The target is a bacterial HIT domain-containing protein.

Target sequence: MESCVFCRIAKGELPASKVFEDASTLAFMDLQSVNPGHALVVVKPHRANIYELDDDLASAVFRTAARVARAVKKAYGCEGVTLLQANEPAGAQTVFHFHIHVLPRWEGDGLALAWPAKNPPREALEEMAAKLRAVI

Starting minibinder sequence: PTLRERLKVMNLREIIEALANAENLEDARIAYEFIVKRMGGPTIDAVTHLDLVMLYLEEKAKQ

The two are predicted to dock like this:
């Protein structure tokens, strides 16, 4: 909160190159763009991660992310867009204020999103699904 | 104890908070270094965090 860089940007206490803003969301440019047009979409109130979003805020921030994704594709002519949102340190979150990276992508751009596939059997997949249904 | 010595015994969440609360550029870079080690390399999110903390400290120093 008082040490949160995204809260500071949302309050106007830290400068940012803003792209879009509505009542509850803000989009601005990442300082060290991994590719041209790399933007961040944040919720304005301090919510640490996806579990702290109510449905309205989740809908609003994803609408802003979609708007920004369309804009970066049109403006930069990227061959694709990756949206990346991480939750908790184990999920690779390192700013504890909910945000979505909008990453313009080109073939061969050097950004790797890969992990080893486990290929579980159908029975194991059904057990996983049942476990989720029980708590959803 | 030095910042490095303190960070060696912290968990990842605590190290990330040390970056967020860094009072100078050197401390921010040190905390980031520890994040990168624990995560197995730089990540987009961690680079964003370091950059914005450093910008904040630089802007604050101008005032």

All structures and binding outcomes described here are computed predictions, and none has been measured experimentally.

The first variant makes the mutation T48V in the starting binder, which serves as the reference. T48, in helix 4, rests against target F6 and D30 and hydrogen-bonds to D30. Predicted binding is essentially unchanged, and threonine stays. Valine loses the hydrogen bond and touches target F6 and L40, so nonpolar packing may compensate.

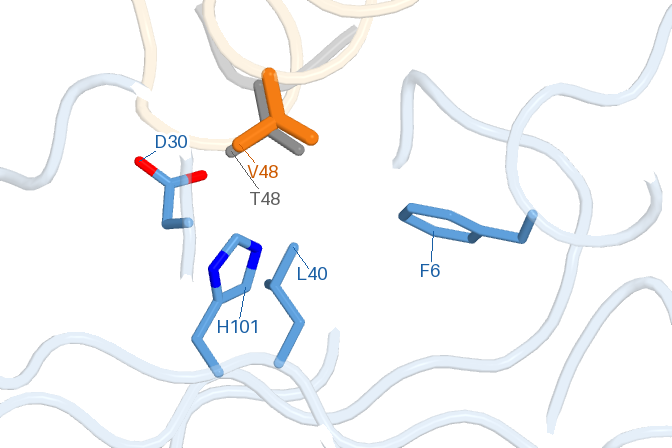
Binder T48V, with the old side chain in gray, the new one in orange, and target F6, D30, L40 and H101 in blue. Only one of the repeated predictions is pictured each time, with dashes for its possible hydrogen bonds; the text goes by what most predictions agree on, which may be fewer bonds.

A20V, I35V and D45N come next. Binder A20 and I35 only graze target S3 and T94, respectively, whereas D45 in helix 4 hydrogen-bonds to target T94, H99, H101 and the backbone of T94 and V95. The variant comes out far behind in the prediction. It has no reliable bound arrangement. The neutral amide may replace the carboxylate poorly in this network, although the valines could contribute.

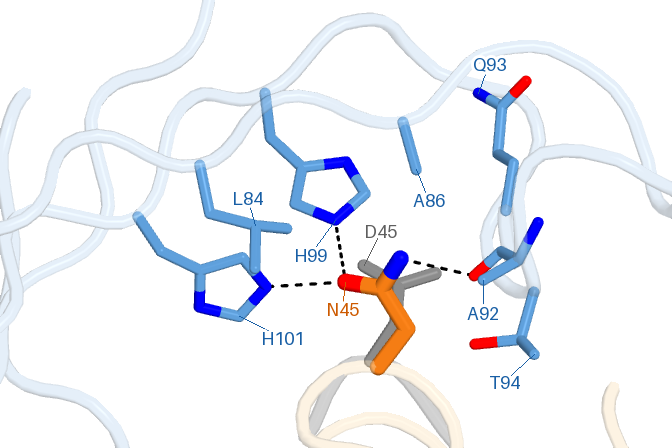
Binder D45N among target Q93, T94, H99 and H101.

M39L, L52M and Y56L alter hydrophobic contacts. Binder M39 in helix 3 touches target A92 and T94. In helix 4, L52 meets target V5, F6, I9 and L31, and Y56 meets R8 and L14. Predicted binding is weaker, and the reference stands. The binder's placement becomes uncertain, so contacts cannot show which change of shape matters.

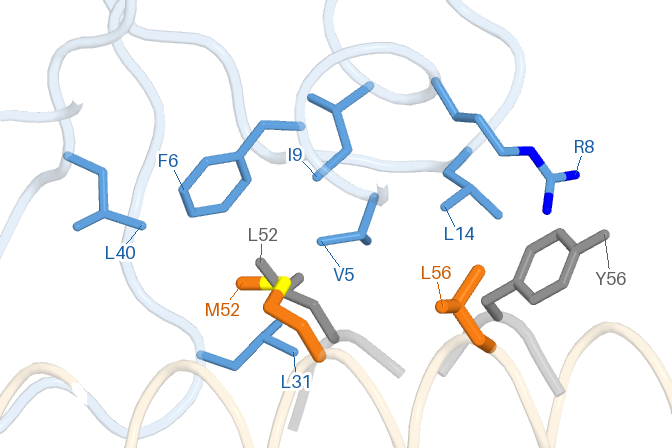
Binder L52M and Y56L near target V5, F6, R8, I9, L14 and L31.

Another variant combines I16V, E17D and A46P. In binder helix 2, I16 lies against target P89, T94 and F96, and E17 brushes F96. Binder A46 touches target T94 and hydrogen-bonds to it through the backbone. The prediction puts this combination far behind, without a settled position on the target. Proline lacks a backbone NH and could disrupt that bond, but its effect is not isolated.

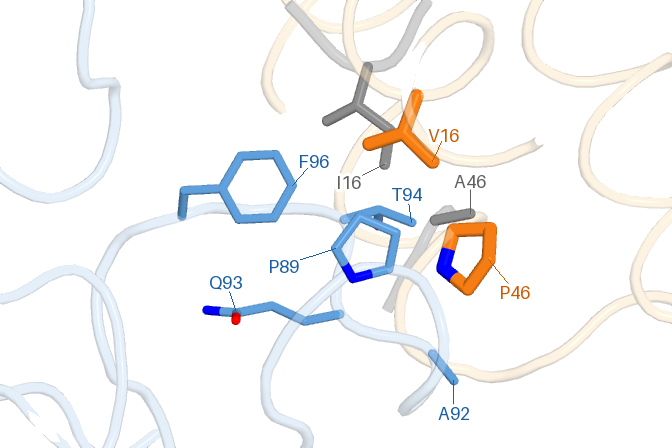
Binder I16V and A46P beside target P89, T94 and F96.

M39W, I44E and L52M are tested together. Binder M39 and L52 make the contacts described above, while I44 in helix 4 nestles against target V34, H101 and L103. Predicted binding is much weaker. No dependable complex emerges; a charge in the largely nonpolar surroundings of I44 is one possible cause, and the bulk of W39 is another.

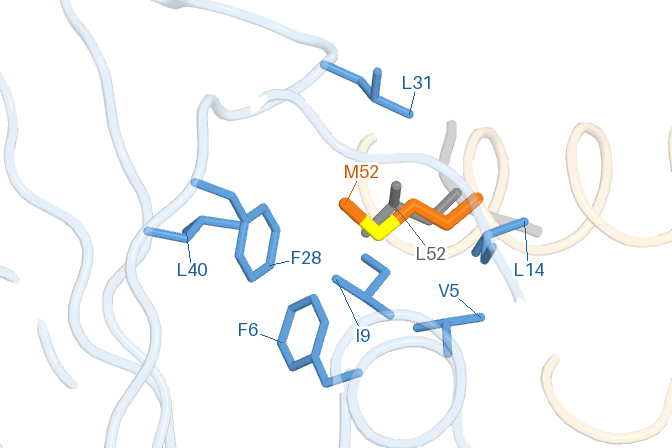
Binder L52M with target V5, F6, I9, F28 and L31.

The next mutations are L12R, E17Q and I44F. Binder L12 in helix 2 contacts target P89, E17 skims F96, and I44 meets V34, H101 and L103. This variant comes out behind in the prediction. Its docking is unresolved, so crowding by phenylalanine and loss of leucine packing are only conjectures.

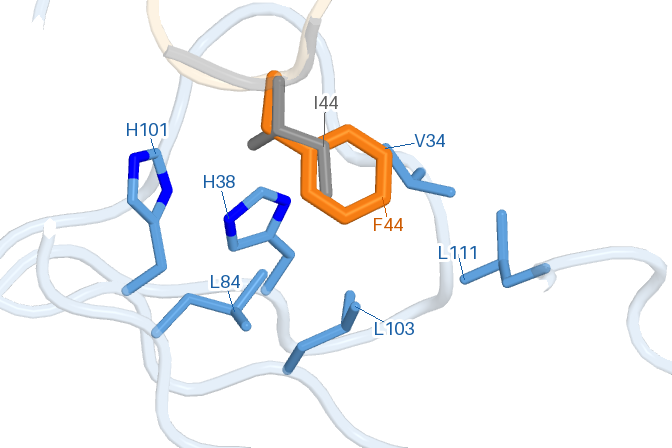
Binder I44F near target V34, H101, L103 and L111.

R13F, E17R and E59A replace charged binder residues. R13 lies along target P89 and F96, E17 is at the edge of F96, and E59 in helix 4 touches P15. The result is weaker predicted binding. With no trustworthy placement of the binder, the contacts offer no explanation.

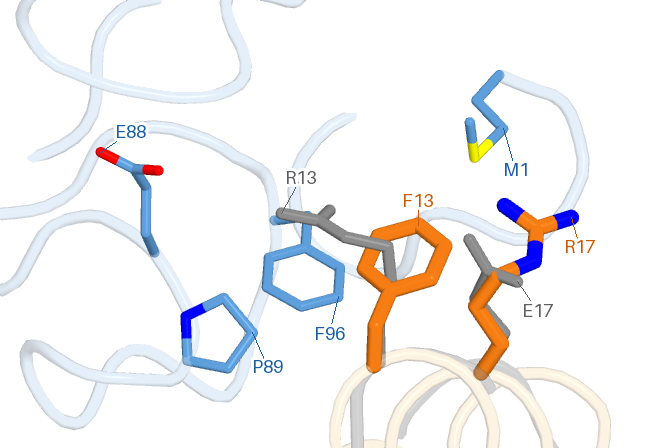
Binder R13F and E17R beside target E88, P89 and F96.

E17D, D45S and A46L change the binder's light contact with target F96, its hydrogen-bond network around target H99 and H101, and its alanine against target T94. In the prediction, the variant falls behind the reference, which is still the starting design. The bound geometry is uncertain. Serine may be too short to reproduce the bonds of aspartate, though the accompanying mutations confound this reading.

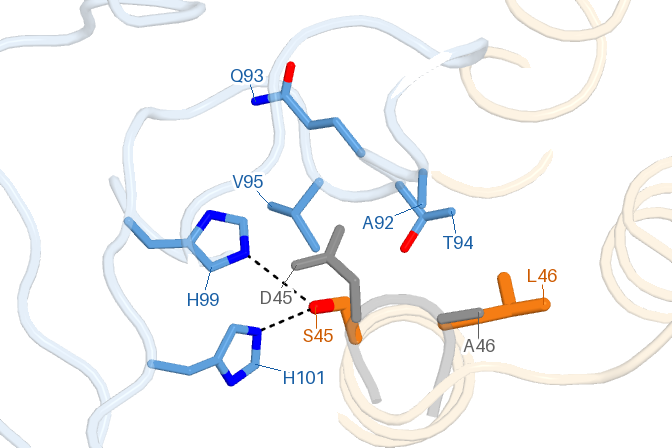
Binder D45S and A46L with target T94, V95, H99 and H101.

L52W alone replaces the helix 4 leucine that contacts target V5, F6, I9 and L31. Predicted binding is much stronger, and this variant becomes the reference. Tryptophan keeps those partners, extends to target L14, A16 and F28, and hydrogen-bonds to D30. Binder T48 also gains contact with target H101. The indole probably fills a hydrophobic pocket that leucine only partly occupies, while its NH suits the nearby aspartate.

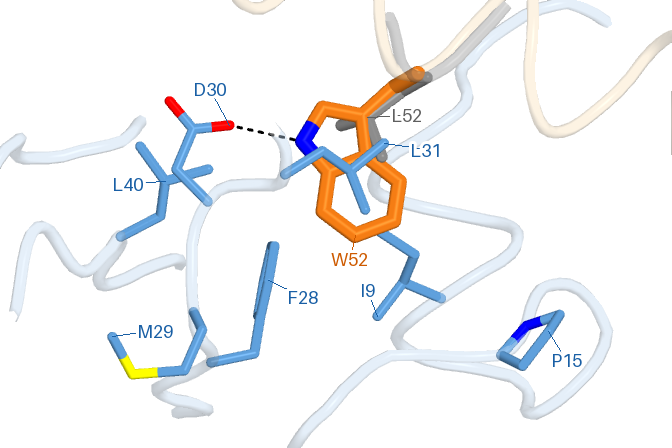
Binder L52W among target I9, F28, D30 and L31.

H49R changes a helix 4 histidine that sits against target T94 and V95 and hydrogen-bonds to the T94 backbone. The variant comes out far behind the new reference in the prediction. Arginine preserves these interactions, so the local contacts do not explain the drop. Elsewhere, binder N21, M39 and W52 lose contact with target S3, T94 and A16, respectively, suggesting that the longer side chain shifts the overall fit.

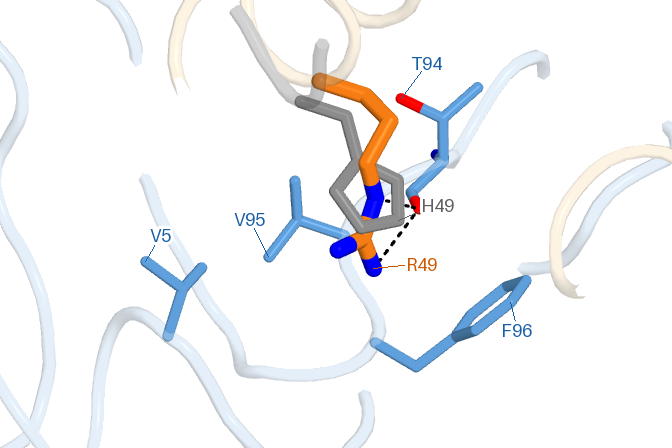
Binder H49R beside target V5, T94, V95 and F96.

L50F, D51Y and E59M all lie in binder helix 4. L50 has no consistent target contact, D51 touches target L31, and E59 touches P15. Predicted binding is stronger, and all three mutations join the reference. Y51 meets target L31 and Q32, M59 spans L14 and P15, and F50 still lacks a steady partner. Extra packing may help, as may removing a negative charge that lies near target D30 in the starting design, but the contributions cannot be separated.

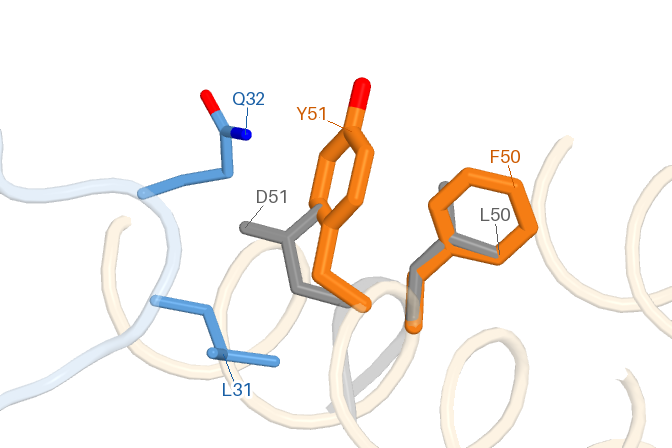
Binder D51Y and L50F, shown with target L31 and Q32.

N21V, D45I and H49F exchange polar binder residues for nonpolar ones. N21 in helix 2 hydrogen-bonds to target S3, D45 to T94, V95, H99 and H101, and H49 to the T94 backbone. The prediction places the variant far behind. It yields no well-defined complex, plausibly because none of the new side chains can supply those bonds.

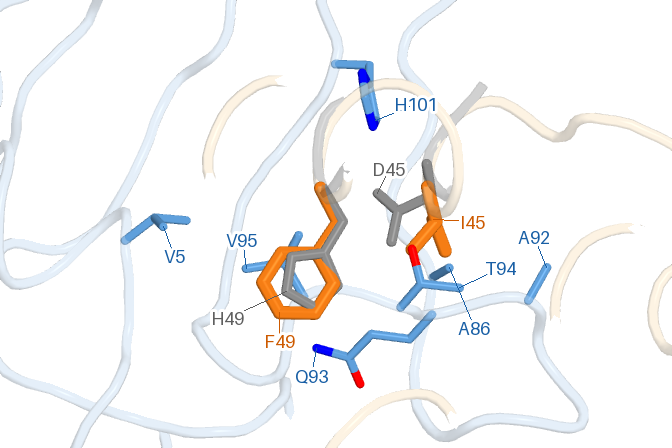
Binder D45I and H49F, laid onto the reference's pose, near target T94, V95 and H101.

I35H, D45L and A46H cluster around target T94, which binder I35 grazes and both D45 and A46 engage through backbone hydrogen bonds. Much weaker binding is predicted. The binder cannot be placed with confidence. Leucine would leave target H99 and H101 without their carboxylate partner, a reading consistent with the other D45 variants, although the added histidines may also interfere.

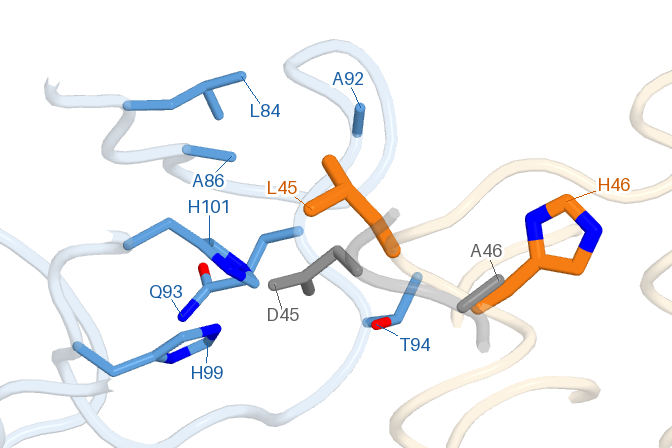
Binder D45L and A46H among target Q93, T94, H99 and H101.

M39L, A46R and V53R affect binder helices 3 and 4. M39 contacts target A92 and T94, A46 bonds to T94 through its backbone, and V53 just reaches V5. This variant ends up far behind in the prediction, with no reliable binding geometry. Arginine may be too bulky at position 46, but M39L also appears in an earlier variant that falls behind, so the cause remains open.

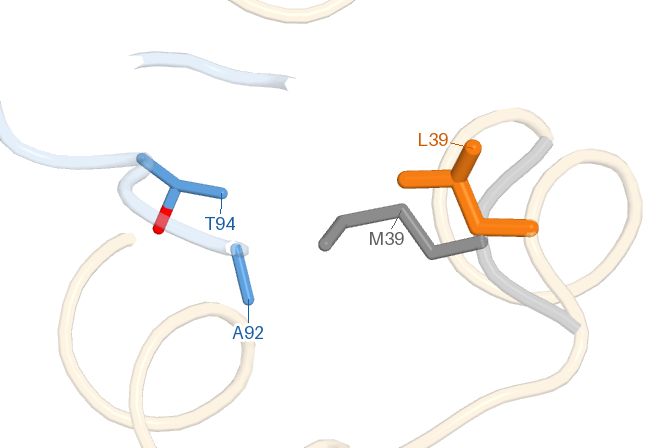
Binder M39L next to target A92 and T94.

I16S puts a small polar residue in place of the helix 2 isoleucine that touches target P89, T94 and F96. The variant is about level in the prediction, and the reference keeps isoleucine. Serine retains contact with T94 and F96 but loses P89, while binder E17 settles against F96. A large hydrophobic side chain seems unnecessary here, which also makes I16V a less likely cause of the earlier drop.

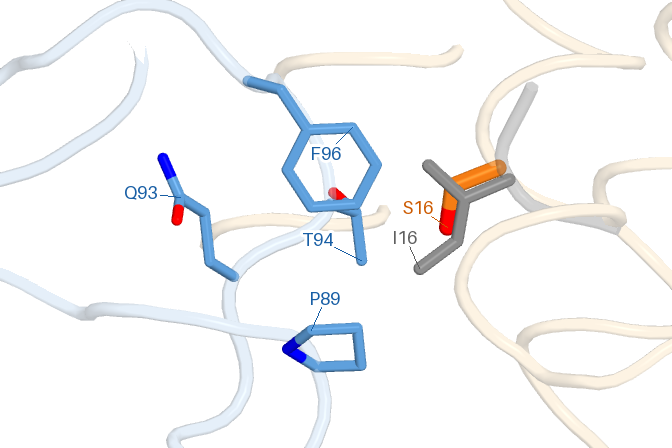
Binder I16S near target P89, T94 and F96.

N24T, Y51R and L55A span a binder loop and helix 4. N24, in the loop, has no persistent target contact, Y51 rests on target L31 and Q32, and L55 on L14 and L31. The variant comes out ahead in the prediction and becomes the reference. R51 keeps the tyrosine's partners and adds a hydrogen bond to Q32, A55 only brushes L14 and L31, and T24 gains no steady contact. The new bond, and perhaps attraction to target D30, could explain the gain, though no variant tests Y51R alone.

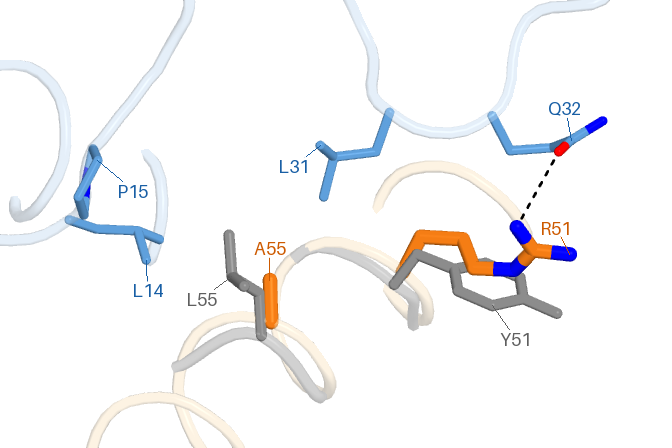
Binder Y51R and L55A with target L14, P15, L31 and Q32.

This design is the best overall, with much stronger predicted binding than the start. It carries N24T, L50F, D51R, L52W, L55A and E59M.

Final binder sequence: PTLRERLKVMNLREIIEALANAETLEDARIAYEFIVKRMGGPTIDAVTHFRWVMAYLEMKAKQ

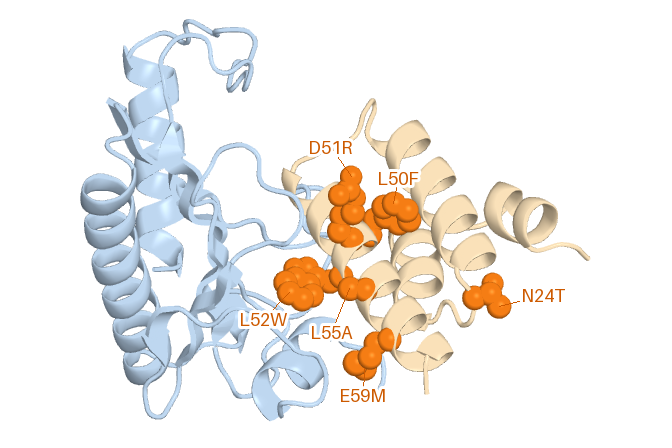
The final complex, with the target in pale blue, the binder in pale orange, and side chains that differ from the start as orange spheres.

Against this target, the predictions favor an interface carried mainly by binder helix 4, with an aromatic anchor and a polar one. The clearest preference is tryptophan at position 52, which sits among target F6, I9, L14, F28 and L31 and hydrogen-bonds to D30. The polar anchor is binder D45, facing target T94, V95, H99 and H101, with a small alanine beside it at 46 and histidine at 49. Every variant replacing D45 or A46 falls behind, though always alongside other mutations.

On similarly combined evidence, the predictions favor a long hydrogen-bond donor over an acid at binder position 51, methionine at 59, and retention of the hydrophobic contacts of M39, I44 and Y56. Position 16 tolerates serine and position 48 tolerates valine. The changes to avoid, on these predictions, are arginine at 49 and, more tentatively, loss of the carboxylate at 45, proline or bulky residues at 46, and an acidic or aromatic side chain at 44.